An arginine on a loop of the target, a polymorphic toxin type 24 domain-containing protein, meets both binding helices of an 80-residue minibinder. Acidic binder side chains pair with its charge, while nonpolar ones rest against it. All structures here are computed models, and the binding outcomes are predictions drawn from them, not measurements.

Target sequence: MKDPNTWVDVFGLDCENITPRKANNLEGGPLENATQVSGRFPLENGPINGTLFRADNQDNVTSYAVYDDKGMIMKRVDVTGAAHRGVPTPHVIEYGRNTYTDSDGNTITRVQSPDTKARPRPATKEEIP

Starting binder: QSRREREMRRLLREFRREQDRFLRRVRREGLSEAEVDDLEWDIQKEMWAAVQRIGDPRFEEMYYRQFDELERALARLMAA

Modelled complex:
Amino acid sequence: MKDPNTWVDVFGLDCENITPRKANNLEGGPLENATQVSGRFPLENGPINGTLFRADNQDNVTSYAVYDDKGMIMKRVDVTGAAHRGVPTPHVIEYGRNTYTDSDGNTITRVQSPDTKARPRPATKEEIP
Amino acid sequence: QSRREREMRRLLREFRREQDRFLRRVRREGLSEAEVDDLEWDIQKEMWAAVQRIGDPRFEEMYYRQFDELERALARLMAA
């Protein structure tokens, strides 16, 4: 079985990790105007048309969440960390919407969590900060 | 009370018990955020499937009420 790093050694290339941007160097990326938080990302009542992110103790961005014009989460991008459902990081969890009528007759729209489309997807290059 | 209403109440109690076990596990084991997300996803998928099968808007409303309570509890538990 080939050593997964054999070609790196032969060519002298450093392929150890493509490190996500640090929390203090987000200019020019998807998180340029994002706000750092330390807890769970809210599913609703987030920043309108905004982005929240988390970083580890070494200021590496670990994940971020993007919100729509009603402050409801559209997606979470996990940049580093464990695989979800067999999809390694960086991956994306997309959130849907669900609508029901409450006891007062009002139409209520909620984040559909879990997303019934099921699996996370790999992140695109544009989604990696 | 109808047969459907009794089943909905039974399921909501089962949901609560599963959610309480999950919260106790998160606290006890110090689960990482990824582990919490995977477990919550599996639990909520099963509950949501039941909500969809029954198709009663009152059941859906109660499901979201329990879901909101769970999310608040997780937020408190995982705050530094």

That arginine is the target's Arg40. At the start, the binder's helix 2 presents acidic side chains to it and to target Arg54, Arg76 and Arg85. Helix 3 runs from a target strand bearing Asn98 and Tyr100, past Arg110, to Leu43 and Arg40. Each trial makes one change to the working design, the best binder so far, and is judged against it.

Consider Ala34Glu, which leaves predicted binding about the same. On helix 2, the alanine only grazes target Ala82 and His84, and the longer glutamate adds equally faint contact with target Thr80 and Gly81. Neighbouring binder Glu33 gains a salt bridge to target Arg40, with no evident net benefit. Alanine stays.

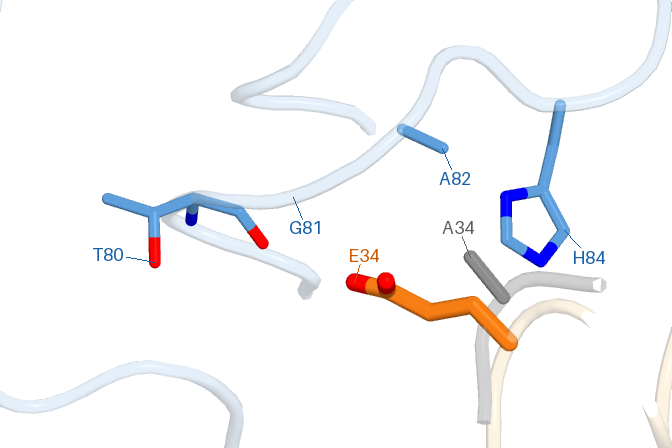
Ala34Glu is shown with the old side chain in gray, the new one in orange, and target Thr80, Gly81, Ala82 and His84 in blue. Dashes in these pictures mark polar contacts in a single prediction; the text counts only contacts that most of the models share.

In the model, Trp41Asp appears to make the binder far better at binding the target. The tryptophan, on helix 2, lies against target Ile93 and Pro114. Aspartate keeps the proline contact and forms a salt bridge with target Arg76, suggesting that a complementary charge is worth more here than a broad nonpolar surface. Elsewhere, binder Glu33 gives up its bridge to target Arg54 and, with binder Val36, settles against the Arg40 loop. The change enters the working design.

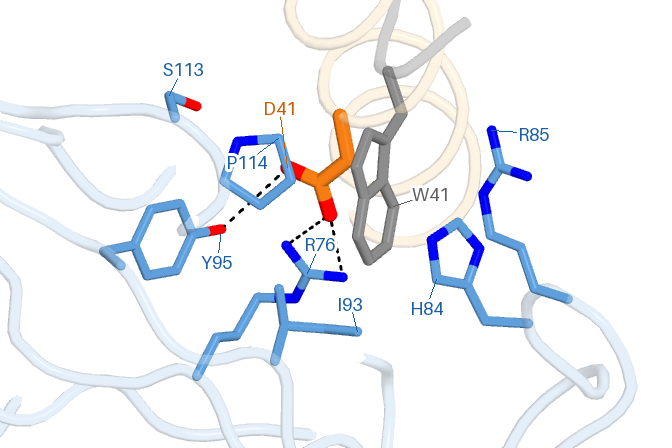
Trp41Asp is shown with nearby target residues, including Arg76, Ile93, Tyr95 and Pro114.

With Asp37Lys, predicted affinity worsens sharply. This helix 2 aspartate bridges to target Arg40 and Arg54 and leans on Arg76. Lysine forfeits the bridges and brings a positive charge close to Arg76. The binder shifts, and its Asp38 loses hold of target Arg76 and His84. Repulsion within a cluster of arginines is the likely cause, and aspartate is retained.

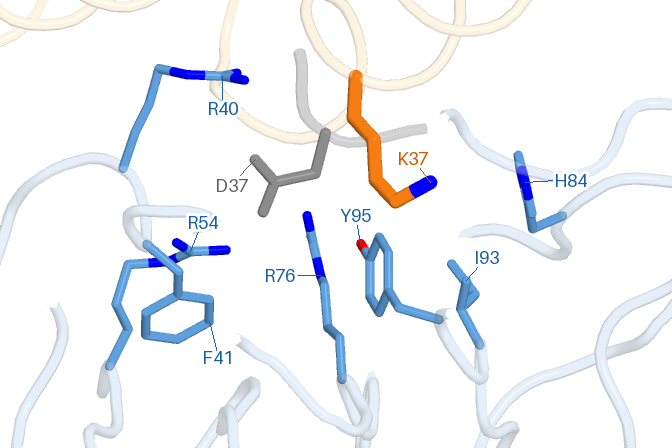
Asp37Lys is shown among target residues including Arg40, Arg54 and Arg76.

The computed outcome for Glu40Ser, set against the working design, is a wash. The binder's Glu40, on helix 2, forms a salt bridge with the target's Arg40, whereas serine finds no lasting partner. The pose shifts, and binder Glu33 regains its bridge to target Arg54. Either the lost pairing contributes little or the rearrangement makes up for it. The working design is unchanged.

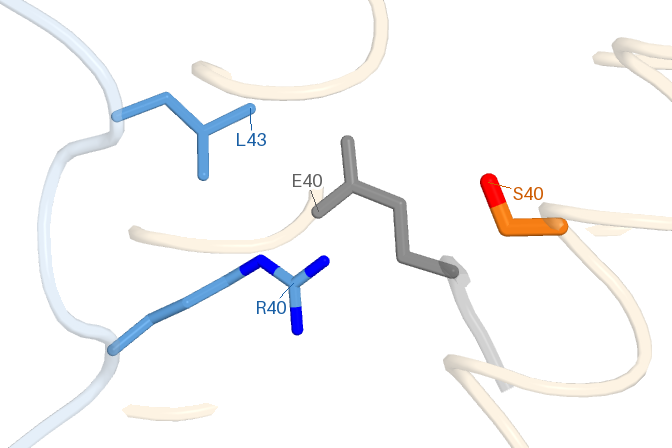
Glu40Ser is shown beside target Arg40 and Leu43.

Consider Phe67Trp, which greatly hurts predicted binding. From helix 3, phenylalanine nestles against target Leu43 and Val111. Tryptophan only brushes Leu43 and loses Val111, so the larger ring achieves less contact. Its shape probably fits this small hydrophobic patch poorly, and phenylalanine stays.

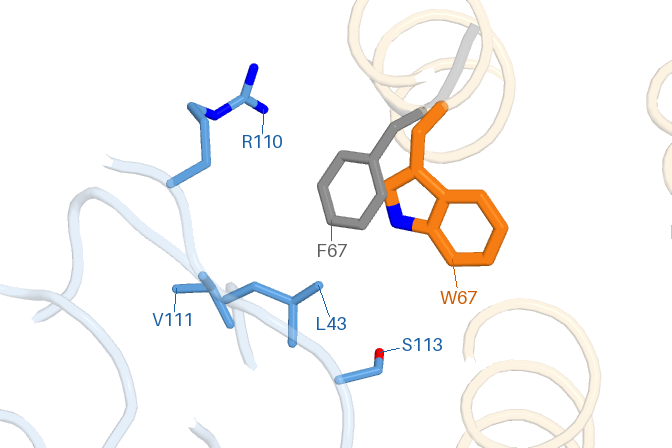
Phe67Trp is shown with target Leu43, Arg110, Val111 and Ser113.

As modelled, Asp68Ala appears to leave the binder worse at binding. The helix 3 aspartate has mixed surroundings, pairing with target Arg110 while lying near the like charge of target Glu44. Alanine removes both interactions and makes no stable contact of its own, and the pose shifts. The attraction seems to outweigh the repulsion, and aspartate is kept.

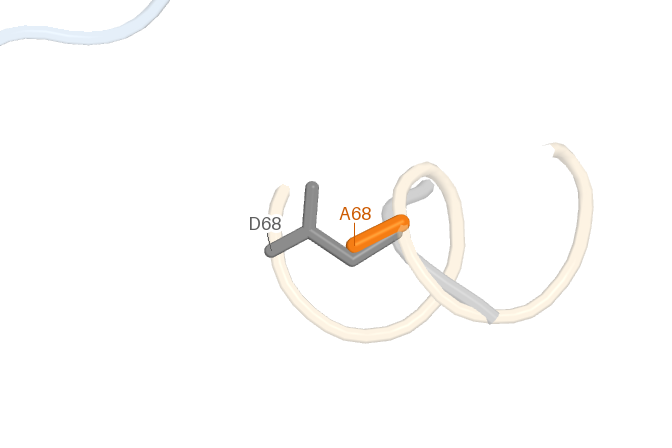
Asp68Ala is shown with the old binder laid onto the new pose and no target residue close enough to draw.

With Glu71Lys, predicted affinity falls steeply. Glutamate ties helix 3 to target Arg40 through a salt bridge. Lysine pairs with target Glu44 instead, but also approaches the positive charge of target Arg110, and binder Leu74 loses contact with Arg40. One salt bridge apparently cannot stand in for another when the surroundings differ. The change is dropped.

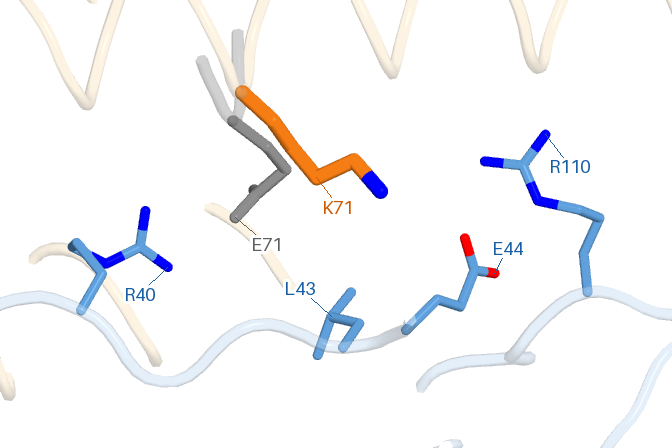
Glu71Lys is shown with target Arg40, Leu43, Glu44 and Arg110.

The computed outcome for Glu40Tyr, relative to the working design, is a gain. In place of glutamate's salt bridge to target Arg40, tyrosine lies against both Arg40 and Leu43. An aromatic ring can suit an arginine's flat charged group as well as a leucine's hydrocarbon, which may explain the benefit. Binder Glu33 also bridges to target Arg54, and binder Asp41 gains a hydrogen bond to target Ser113. The working design now carries Glu40Tyr/Trp41Asp.

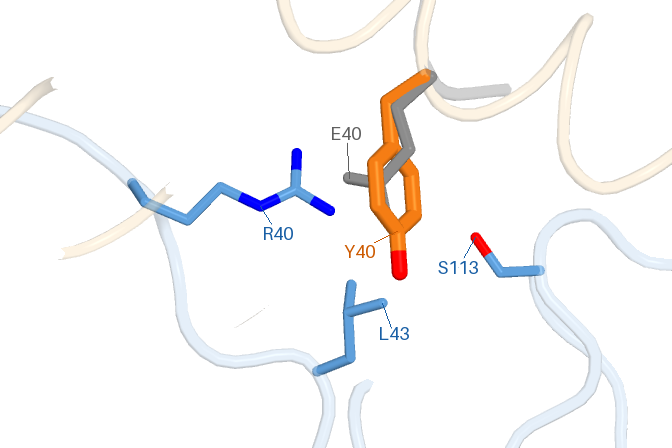
Glu40Tyr is shown beside target Arg40, Leu43 and Ser113.

Take Tyr40Leu, which badly hurts predicted binding. Leucine makes only glancing contact with target Arg40 and none with Leu43, both of which the tyrosine engages. Binder Glu33 and Asp37 also lose their bridges to target Arg54 and Arg76, respectively. Hydrophobicity alone seems unable to replace the ring's reach and flat face, so tyrosine stays.

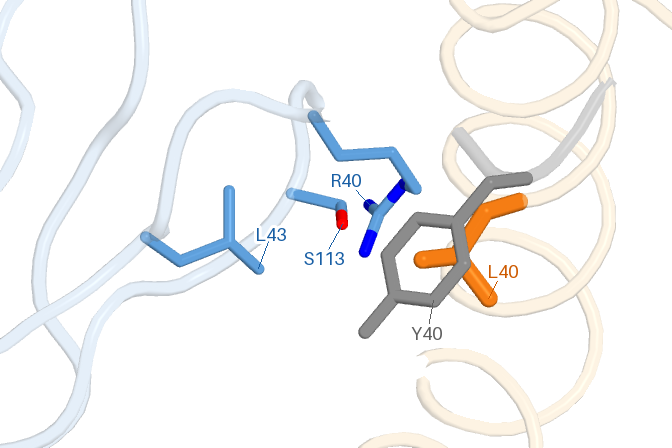
Tyr40Leu is shown with target Arg40, Leu43 and Ser113.

In the model, Glu71Asp appears to weaken binding. Aspartate preserves the salt bridge to target Arg40 but, being one methylene shorter, lacks glutamate's contact with target Leu43. Binder Phe67 also leaves Leu43, and binder Asp37 loses its bridge to Arg40. Together with the lysine trial, this suggests that position 71 needs length as well as negative charge. Glutamate is retained.

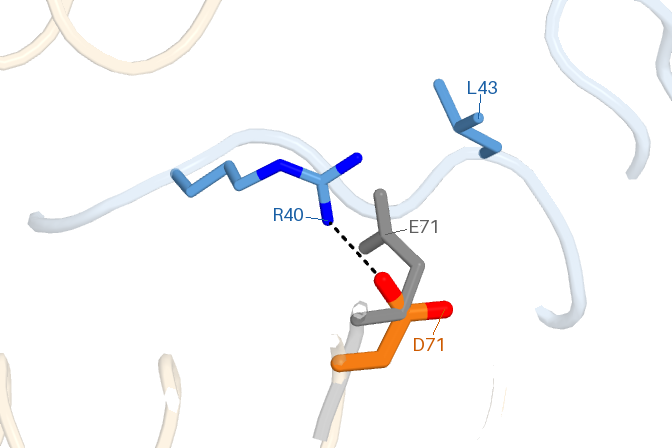
Glu71Asp is shown beside target Arg40 and Leu43.

With Glu60Arg, predicted affinity is far lower. Both side chains rest on target Tyr100 from helix 3, so the contact at this position does not explain the result. The cost may lie next door, where binder Glu61 loses its contact with Tyr100 and its hydrogen bond to the backbone of target Ser103. The change is not kept.

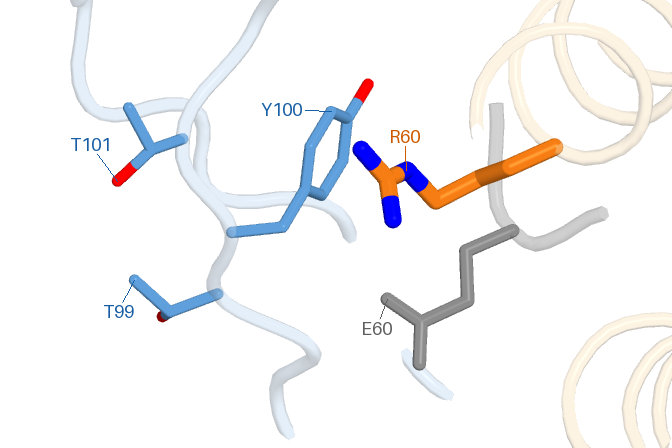
Glu60Arg is shown with target Thr99, Tyr100 and Thr101.

Compared with the working design, Asp41Gln brings a large loss in computed binding. By now the aspartate combines its bridge to target Arg76 with hydrogen bonds to target Tyr95 and Ser113. Glutamine still touches target Pro114, but trades those polar links for a hydrogen bond to target Arg85, and the pose shifts. Since tryptophan also fares much worse, the site appears to favor a short, negatively charged side chain. Aspartate stays.

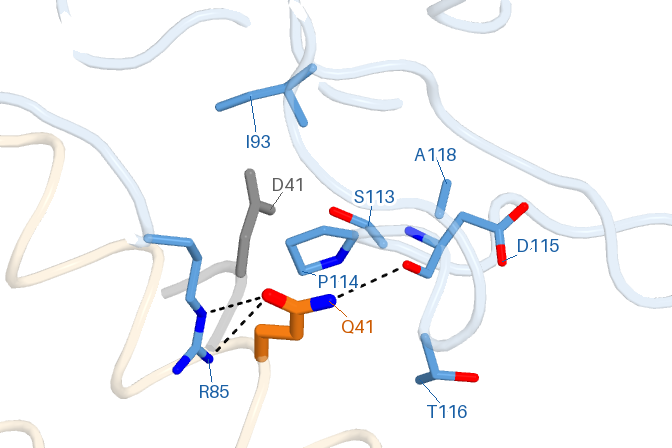
Asp41Gln is shown among target residues including Arg85, Ser113 and Pro114.

Turn to Asp42Asn, which severely hurts predicted binding. The helix 2 aspartate forms a salt bridge with Arg85 on a target loop, while asparagine holds no consistent contact. Binder Asp41 also loses its hydrogen bond to target Ser113. Because aspartate and asparagine are nearly the same size, the missing charge is the likeliest explanation. The acid is retained.

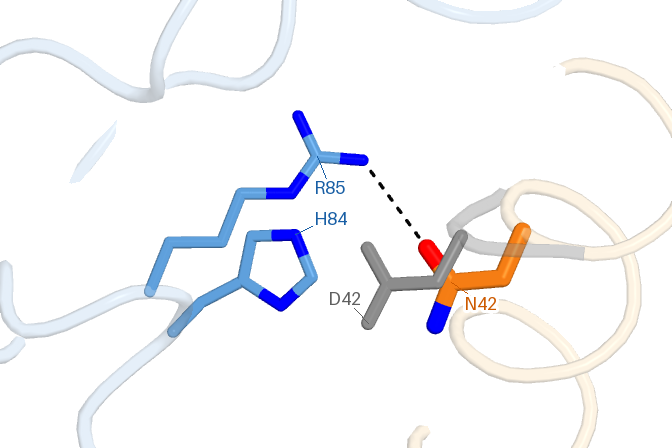
Asp42Asn is shown beside target His84 and Arg85.

As modelled, Tyr40Thr appears to leave the binder far worse at binding. Threonine merely skims target Arg40 and misses Leu43, and binder Phe67 comes away from target Val111. New contacts from binder Val36 and Gln44 do not compensate. As with leucine, the loss of the ring's broad contact is a plausible cause, and tyrosine is kept.

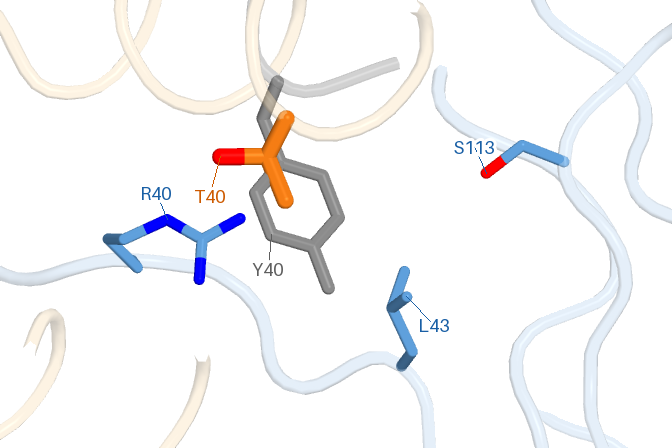
Tyr40Thr is shown with target Arg40, Leu43 and Ser113.

With Lys45His, predicted affinity is roughly maintained. The helix 2 lysine sits near the like charges of target Arg85 and Arg119, whereas histidine avoids them and rests on target Pro114. The exchange looks favorable, but an exposed, flexible lysine may pay little for such neighbours in the first place. The working design keeps lysine.

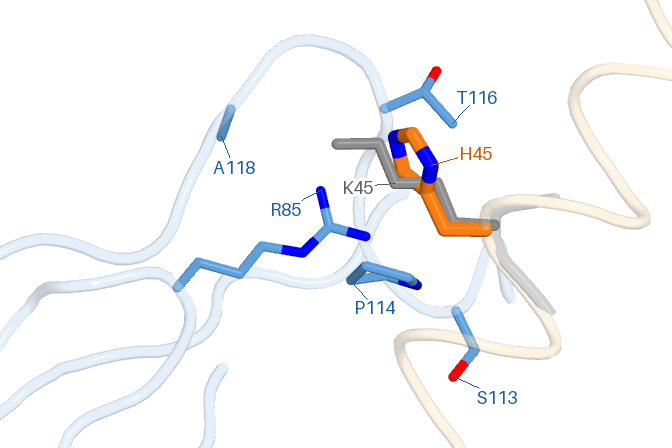
Lys45His is shown among target residues including Arg85, Pro114 and Thr116.

The computed outcome for Tyr64Val, set against the working design, is a heavy loss. From helix 3, tyrosine lies against target Asn98, Tyr100 and Arg110, and hydrogen-bonds to Asn98 and the backbone of target Val111. Valine keeps only the Tyr100 contact, and binder Phe67 loses Val111. Both ring and hydroxyl probably contribute, although this change cannot separate them. Tyrosine stays.

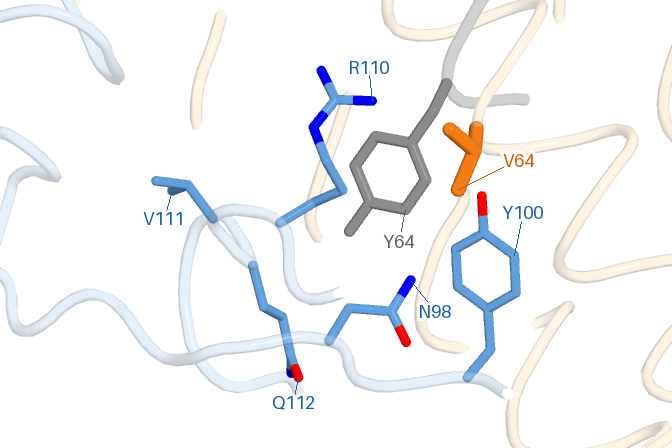
Tyr64Val is shown with target Asn98, Tyr100, Arg110, Val111 and Gln112.

Consider Ala34Pro, which hurts predicted binding. In the working design, alanine lightly touches target Arg54 and Asp78, and proline grazes only Arg54. So small a difference in contact explains little. Proline lacks a backbone amide hydrogen and may distort helix 2, which would fit with glutamate being tolerated here. Alanine is retained.

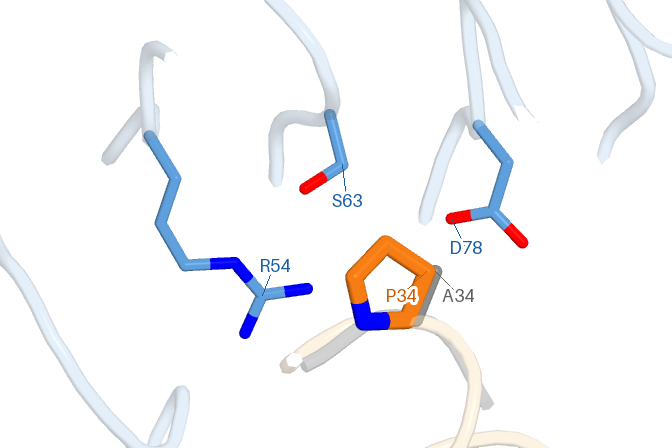
Ala34Pro is shown with target Arg54, Ser63 and Asp78.

The best design overall is Glu40Tyr/Trp41Asp. It is predicted to bind far better than the starting binder, and its interface is modelled with confidence.

Final binder: QSRREREMRRLLREFRREQDRFLRRVRREGLSEAEVDDLYDDIQKEMWAAVQRIGDPRFEEMYYRQFDELERALARLMAA

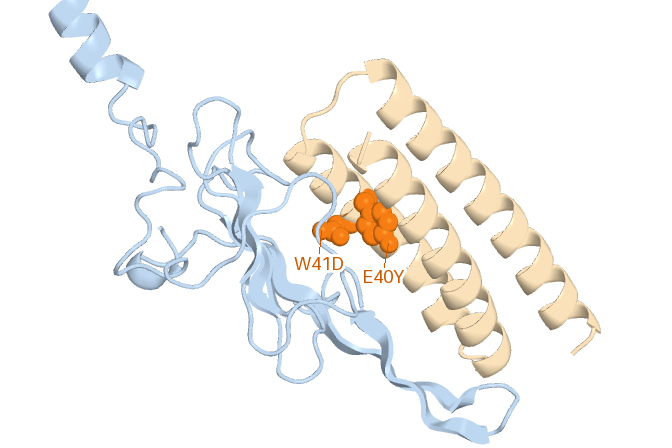
The whole final complex is shown with the target in pale blue, the binder in pale orange, and the Glu40Tyr/Trp41Asp side chains as orange spheres.

The predictions favor a binder that meets this target's arginines with well-placed acids. On helix 2, Asp37 engages target Arg40, Arg54 and Arg76, Asp41 joins target Arg76, Tyr95 and Ser113, and Asp42 pairs with target Arg85. On helix 3, Asp68 pairs with target Arg110, and position 71 does best with a glutamate, long enough to touch target Leu43 while bridging to Arg40. Glutamate is also preferred to arginine at binder position 60, for less obvious reasons.

Among these charges, the models favor particular aromatic side chains on the binder: tyrosine at 40 against target Arg40 and Leu43, tyrosine at 64 among target Asn98, Tyr100 and Arg110, and phenylalanine at 67 against target Leu43 and Val111. Binder positions 34 and 45 allow some latitude, accepting glutamate and histidine, respectively. The predictions argue against positive charge at binder positions 37, 60 or 71, removing the acid at 41, 42 or 68, replacing either tyrosine with a smaller nonaromatic residue, enlarging the ring at 67, and placing proline at 34.